# Fitting a minibinder to the edge of a Cellvibrionales dUTP diphosphatase

The binder covered a patch of short strands and loops on a dUTP diphosphatase from Cellvibrionales. The patch had a greasy center, a rim of charged and polar side chains, and several backbone groups available for hydrogen bonding. The binder, 93 residues long, met it with two helices and the loop between them.

Target sequence: MATIKFKRLGEHGLPLPSRGNEFAAGVDMAYAGESTVIAAGQRKLLKSGFSVMLPAGHYGRIAPRSGLAYKHGIDVMAGVIDIDYRGEVGIILYNTSEKDFIVSFGDKIAQLVVEAISYASPELVDELPETDRGEGGYGSTGHSVLA

Starting binder sequence: GLSEEEREEVKEDMKDYIEYLFEEFEKAVENYKNGKDSDEKVKKFLKLLLEIMVDYIEDKYEDGEIDEEDFEELMKIAVDIYLYAVKKFKKSQ

Backbone model:
Amino acid sequence: MATIKFKRLGEHGLPLPSRGNEFAAGVDMAYAGESTVIAAGQRKLLKSGFSVMLPAGHYGRIAPRSGLAYKHGIDVMAGVIDIDYRGEVGIILYNTSEKDFIVSFGDKIAQLVVEAISYASPELVDELPETDRGEGGYGSTGHSVLA
Amino acid sequence: GLSEEEREEVKEDMKDYIEYLFEEFEKAVENYKNGKDSDEKVKKFLKLLLEIMVDYIEDKYEDGEIDEEDFEELMKIAVDIYLYAVKKFKKSQ
Repeated sequence: MATIKFKRLGEHGLPLPSRGNEFAAGVDMAYAGESTVIAAGQRKLLKSGFSVMLPAGHYGRIAPRSGLAYKHGIDVMAGVIDIDYRGEVGIILYNTSEKDFIVSFGDKIAQLVVEAISYASPELVDELPETDRGEGGYGSTGHSVLA
Repeated sequence: GLSEEEREEVKEDMKDYIEYLFEEFEKAVENYKNGKDSDEKVKKFLKLLLEIMVDYIEDKYEDGEIDEEDFEELMKIAVDIYLYAVKKFKKSQ
């Protein structure tokens, strides 16, 4: 059973990040800083108050919370956390809406999804094997399951 | 011009956002009570929240989305929210 290890940075007093329920894909991440505003159409880097150690074979993805996205137009920019990153987890929120968004200490502002990935090495080749699709994209192998 | 139905939809959306801002006024005071923000930072933030709310109402009026009667009503509500939050803040000092 793999774990996500969190190290508390400073004395902010936030609880250990947790899932909303046992089936949630992400761990809820709260804002660890002083109350602030993300103006309409702007972005801001927000402090989480934690650093993380991710399990081998995985990376971390900071993902939006659906409620904030739908109700307030809040998206997450960037958000890839490499397995060897030990700095504070930063959360970049983008306010896509026409209304200012308020961020208060302890607000759940994003989620951390731990995802399995391949670390396959890039290799330059002269040729790629032929396929039925070939250089045909955009539906070249069929357009509908109702054909 | 907006239709009467469109004006009502704008007013309902505005009331939802003002209620959201009211909750944020309450959180600002709570953060002070919990020792998260200094006295001066909380005062400054409450004023910023008021400015956000007032600017929002003014923008809707200037755009013709609400009439003068609704504008005056919503501005009174904004001031009442601010004064309520200031009173709660002063009680906690």

All structures and binding outcomes here were computed, and none was measured. A script chose the replacements, and each design was built on the running best and compared with it.

On the target, strand residues V37 and I102 formed the greasy center. Loop residues K99 and D100 lay toward one end of the site, with E34, S35, S104, F105 and D107 toward the other.

## The hydrophobic center

The first design made the replacement I52S in the binder's second helix, where isoleucine had rested against the target's V37 and D100. Once I52S was made, the binder was predicted to grip more loosely than the running best, at that point the starting sequence. Serine still touched D100 and formed a hydrogen bond with it, but no longer reached V37. A bond that water could supply equally well was probably poor payment for the lost nonpolar contact.

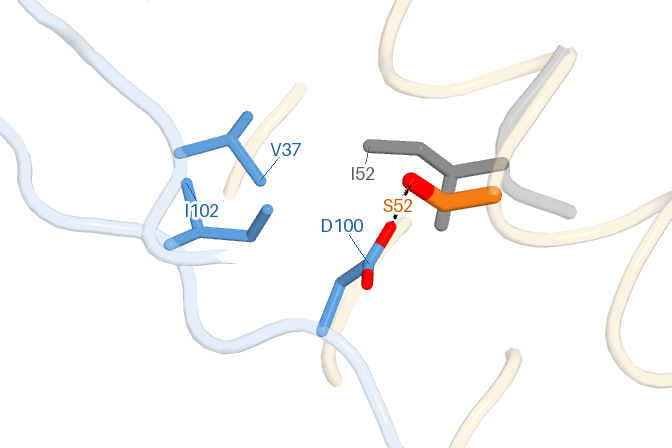
The binder's I52S replacement near target V37, D100 and I102, with the old side chain in gray, the new one in orange and target residues in blue. In every panel, a dashed line is a polar contact in that particular model; a bond that most other predictions lack is treated as absent in the text.

Next came L21A in the first helix, whose leucine had leaned on the target's I102. This replacement came out as affinity-reducing in the prediction. Alanine made no lasting contact with the target, so its methyl group was likely too short to cover I102 from there. The starting sequence remained the running best.

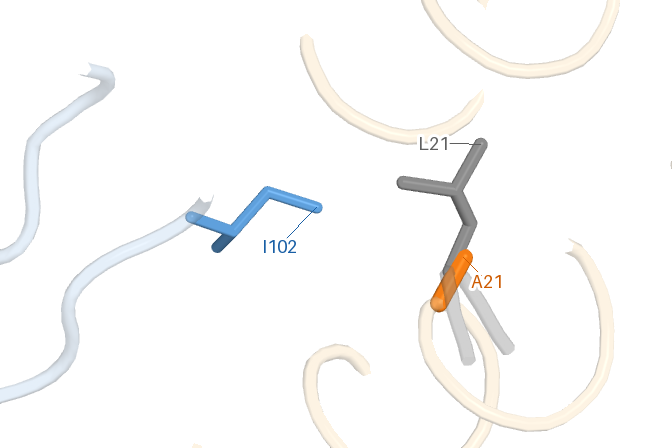
The binder's L21A replacement beside target I102.

## The second helix and the loops at either end

One design combined K41N and D55K in the second helix. The binder's K41 had lain against the target's E34 and formed a salt bridge with it, while D55 had no regular partner on the target. With this pair, predicted binding improved, and both replacements were carried forward.

N41 stayed against E34 and traded the salt bridge for a hydrogen bond to the backbone of the target's S35. K55 remained out of contact. A short amide may have suited this loop better than a flexible lysine, but the charge reversal at 55 could also have mattered, and neither replacement was tested alone.

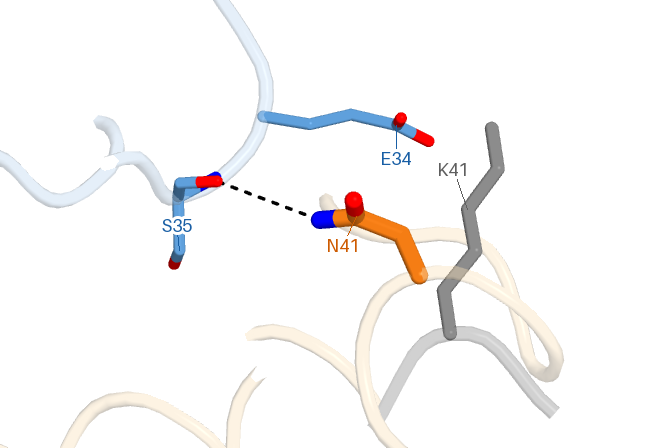
The binder's K41N replacement beside target E34 and S35.

K47E reversed the charge of a second-helix residue that had no consistent contact with the target. The resulting binder was expected to hold on about as tightly as the running best, and the replacement was not kept. Glutamate found no partner either. The bond from the binder's N41 to the target's S35 backbone disappeared, which suggested that this bond alone was not decisive.

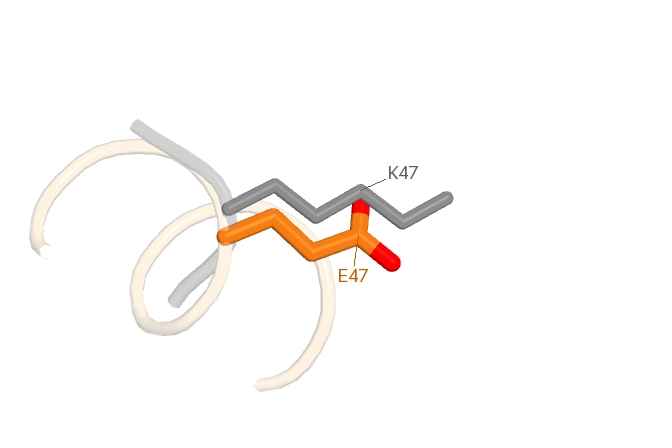
The binder's K47E replacement, with no target residue near enough to be drawn.

Y56F removed the hydroxyl from a second-helix tyrosine that had rested on the target's K99. The prediction was affinity-neutral, so the running best stood. Phenylalanine kept the K99 contact, suggesting that the ring was enough to lie along the lysine's hydrocarbon stem. Elsewhere, the binder's K36, S38 and N41 lost hydrogen bonds to the target's H12, E34 and S35 respectively, at no evident overall cost.

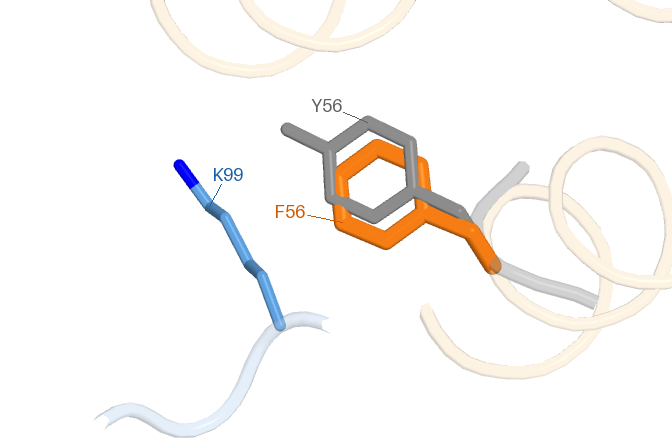
The binder's Y56F replacement beside target K99.

## Around the I102 strand

Y20I changed a first-helix tyrosine that had contacted the target's H72 and F101 and hydrogen-bonded to the backbone of I102. Here predicted binding suffered badly. Isoleucine held no stable contact with the target. It was hydrophobic, but apparently lacked both the reach of the flat ring and a group able to bond to the strand. This design could not separate those losses.

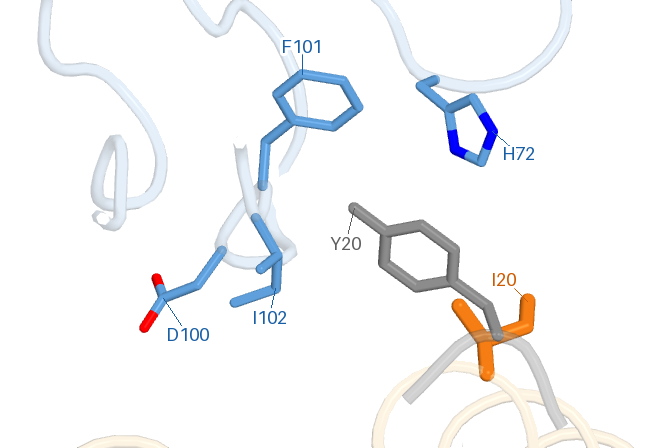
The binder's Y20I replacement among target H72, D100, F101 and I102.

I52F put a larger side chain in place of the isoleucine that touched the target's V37 and D100. The modelled grip was looser than that of the running best. Phenylalanine kept those neighbors and also reached the target's I102, so the contacts did not explain the decline. Since serine had also fared worse, the position probably preferred the size and shape of isoleucine.

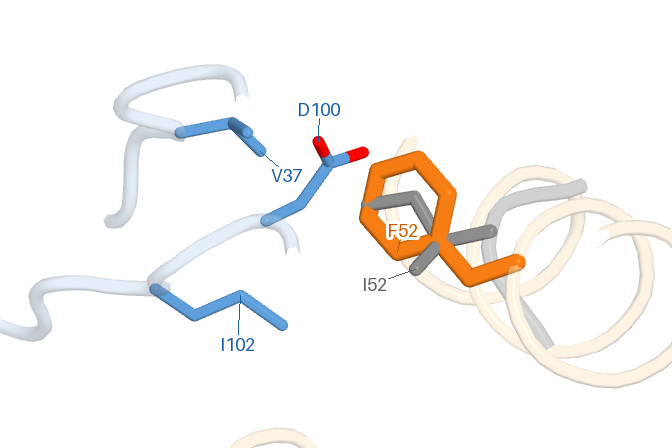
The binder's I52F replacement near target V37, D100 and I102.

L49A shortened a second-helix leucine that only grazed the target's I102 in the running best. It was predicted to reduce affinity. Alanine grazed I102 too, leaving little visible difference at the interface. Leucine may have helped by supporting the binder's own helices next to the contact surface.

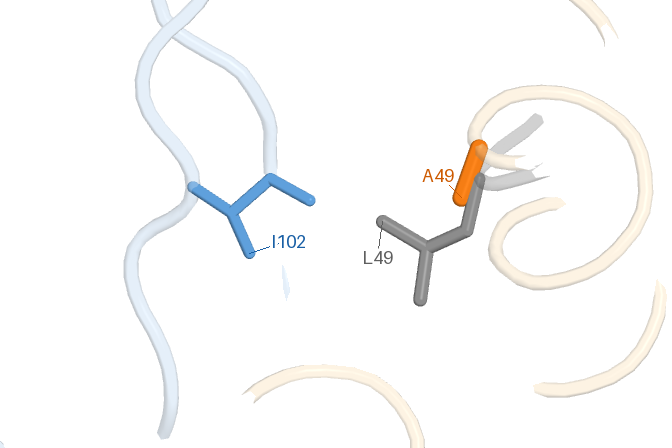
The binder's L49A replacement near target I102.

Another design paired L21M with L49Q. The binder's L21 had sat against the target's I102, and L49 had just brushed it. Computed binding suffered, and the pair was dropped. Methionine preserved the I102 contact, while glutamine drew away from the target. A polar amide in a greasy neighborhood was a plausible cause, consistent with L49A, though the more flexible methionine could have shared the blame.

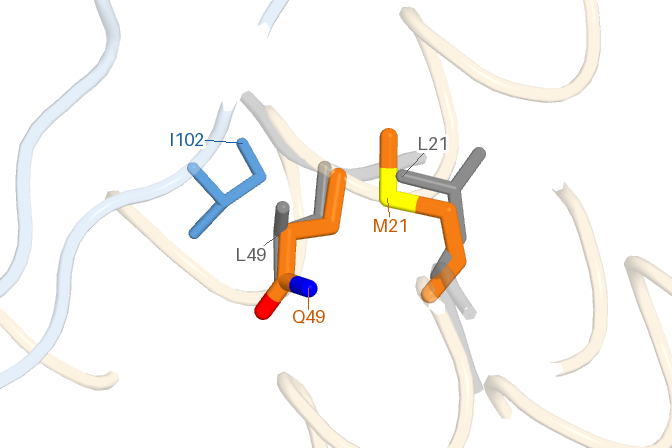
The binder's L21M and L49Q replacements near target I102.

## The rim and the aromatic contacts

N31S, late in the first helix, replaced an asparagine that lightly touched the target's S104 and F105. With serine there, the binder was predicted to hold the target less tightly than the running best. Only a faint contact with F105 remained. Asparagine may have filled this edge better, but such marginal contacts offered no firm explanation.

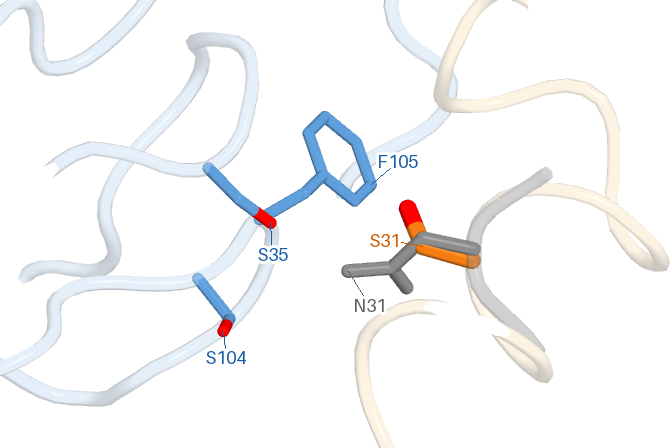
The binder's N31S replacement near target S35, S104 and F105.

Y17F took the hydroxyl off a first-helix tyrosine that lay against the target's K99 and hydrogen-bonded to the backbone of D100. The prediction marked it as strongly affinity-reducing. The ring still met K99, but the backbone bond was gone, making the hydroxyl the likely source of the difference. The same replacement had been tolerated at binder position 56, where tyrosine made no such bond.

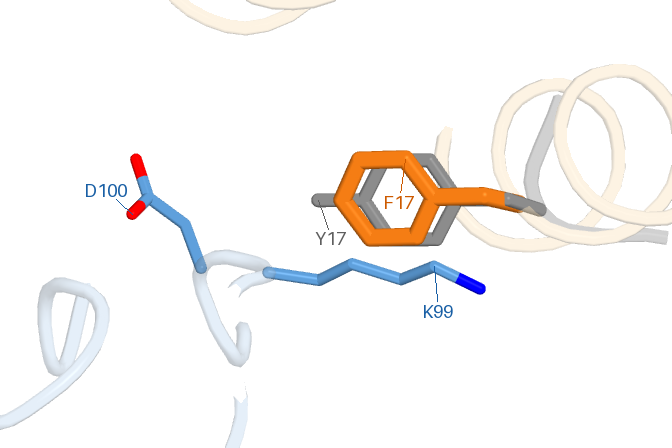
The binder's Y17F replacement beside target K99 and D100.

F45Q changed a second-helix ring that spanned the target's S35, V37 and I102. Binding was predicted to weaken. Glutamine retained only S35, giving up the greasy center. The binder's K36, D37 and S38 also lost hydrogen bonds to the target's H12, S35 and E34 respectively. The ring probably covered nonpolar surface and helped seat the neighboring binder loop as well.

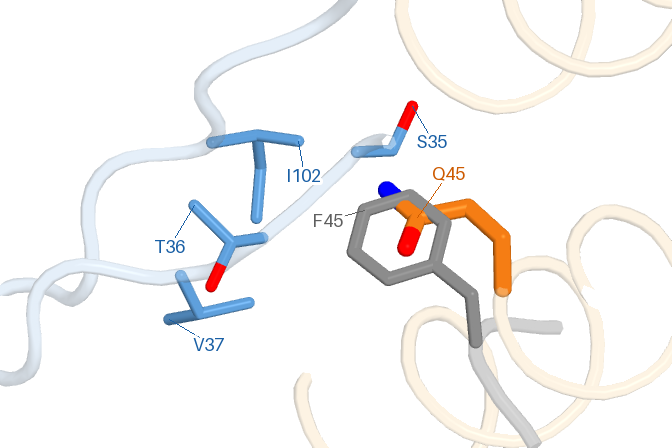
The binder's F45Q replacement near target S35, T36, V37 and I102.

Y17W and K27G came together in the first helix. Y17 had supplied the K99 contact and the D100 backbone bond, while the binder's K27 had touched the target's S104 and formed a salt bridge with D107. The expected grip was far looser than that of the running best.

No reliable bound arrangement emerged, so new contacts could not be assigned. Tryptophan, like phenylalanine, lacked the tyrosine hydroxyl, and glycine removed the positive charge and could have loosened the helix. Either or both might have been responsible.

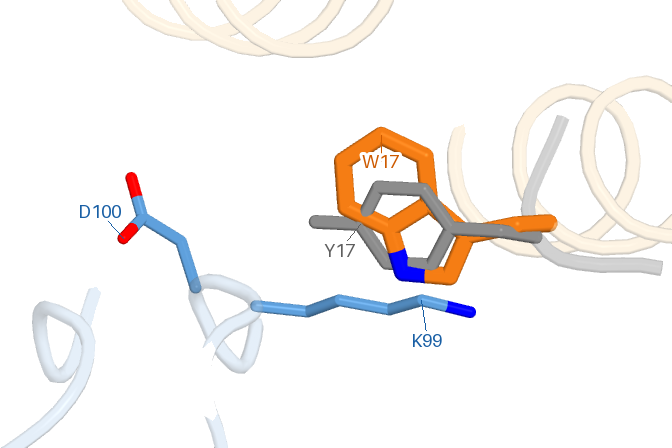
The Y17W replacement from the paired design, near target K99 and D100.

## The connecting loop and its flanking helices

L46A trimmed a second-helix leucine that had no persistent contact with the target. In the prediction it enhanced affinity, and this design became the running best. Alanine did not touch the target either, and the binder's Y20 lost its contact with the target's F101. The contacts did not account for the gain, although a small, helix-favoring residue might have let the binder settle differently.

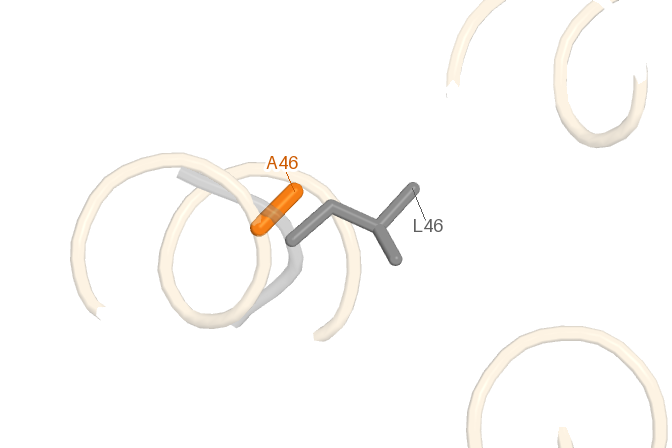
The binder's L46A replacement, with no target residue near enough to be drawn.

D37V altered the binder's connecting loop. The aspartate had sat against the target's E34, despite their shared negative charge, and hydrogen-bonded to both the backbone and side chain of S35. Predicted binding suffered, and the replacement was discarded. Valine still touched E34, but the S35 bonds vanished, and the binder's F45 lost contact with the target's V37. Those losses apparently outweighed any relief from charge repulsion.

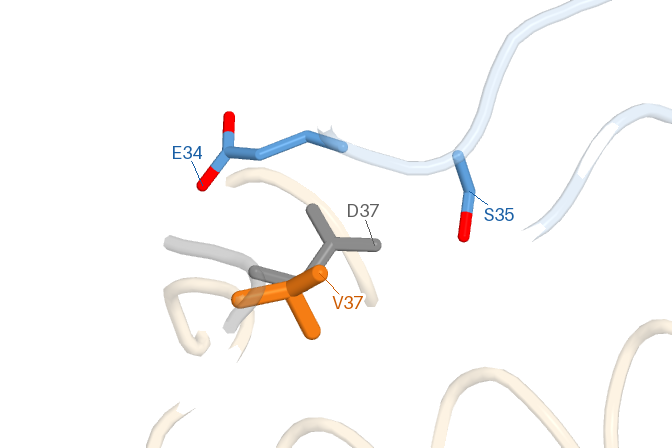
The binder's D37V replacement beside target E34 and S35.

E24A changed a first-helix glutamate that had touched the target's I102, hydrogen-bonded to S104 and sat near the similarly negative D107. Once E24A was made, the binder was predicted to grip more tightly than the running best, and the replacement was kept. Alanine retained the I102 contact without the hydrogen bond or the charge. Removing an acid from beside D107 and the greasy center was probably worth more than the bond to S104.

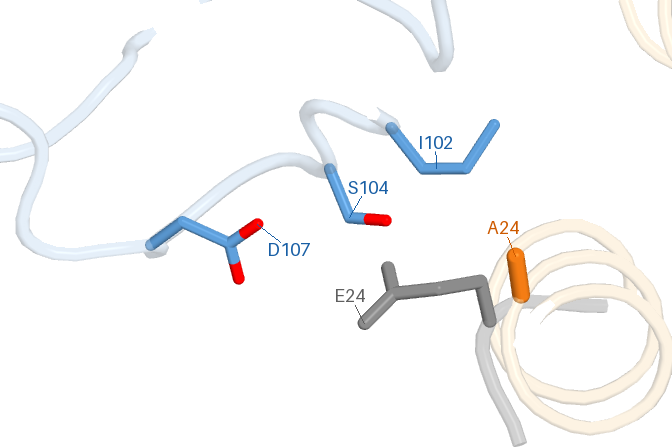
The binder's E24A replacement near target I102, S104 and D107.

## The whole interface

The best design overall carried E24A, K41N, L46A and D55K. It was predicted to bind far better than the starting sequence, and its modelled interface was confident.

Final binder sequence: GLSEEEREEVKEDMKDYIEYLFEAFEKAVENYKNGKDSDENVKKFAKLLLEIMVKYIEDKYEDGEIDEEDFEELMKIAVDIYLYAVKKFKKSQ

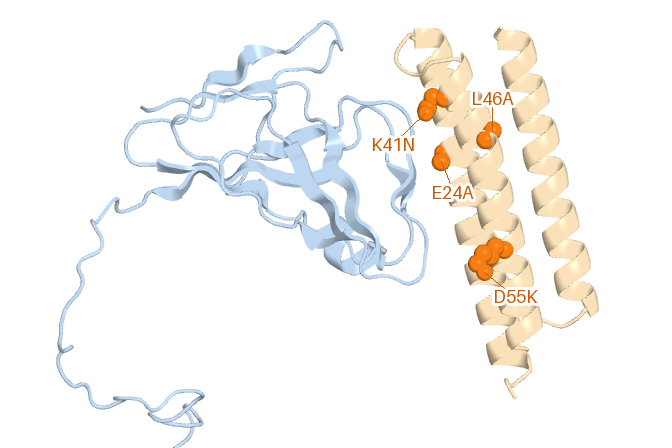
The whole final complex, with the target in pale blue, the binder in pale orange and side chains that differ from the start as orange spheres.

For this target, the predictions favored tyrosines at binder positions 17 and 20, bonding to the backbone of the target's D100 and I102. Every design that replaced either fared much worse. They also favored nonpolar cover over the target's V37 and I102, with leucine at binder position 21, phenylalanine at 45, isoleucine at 52 and a supporting leucine at 49. At 56, either tyrosine or phenylalanine served against the target's K99.

Around the rim, the predictions favored alanine at binder position 24, asparagine at 31 and an aspartate at 37 that bonded to the target's S35. Alanine was also preferred at 46, away from the target. N41 and K55 were supported only as a pair, and the salt bridge from the binder's K27 was retained but never tested alone. The predictions argued against shrinking the central hydrophobic side chains or making them polar, adding bulk at 52, and placing an acid beside the target's D107. They did not favor removing every acid near another, since the one at 37 appeared to earn its place through hydrogen bonds.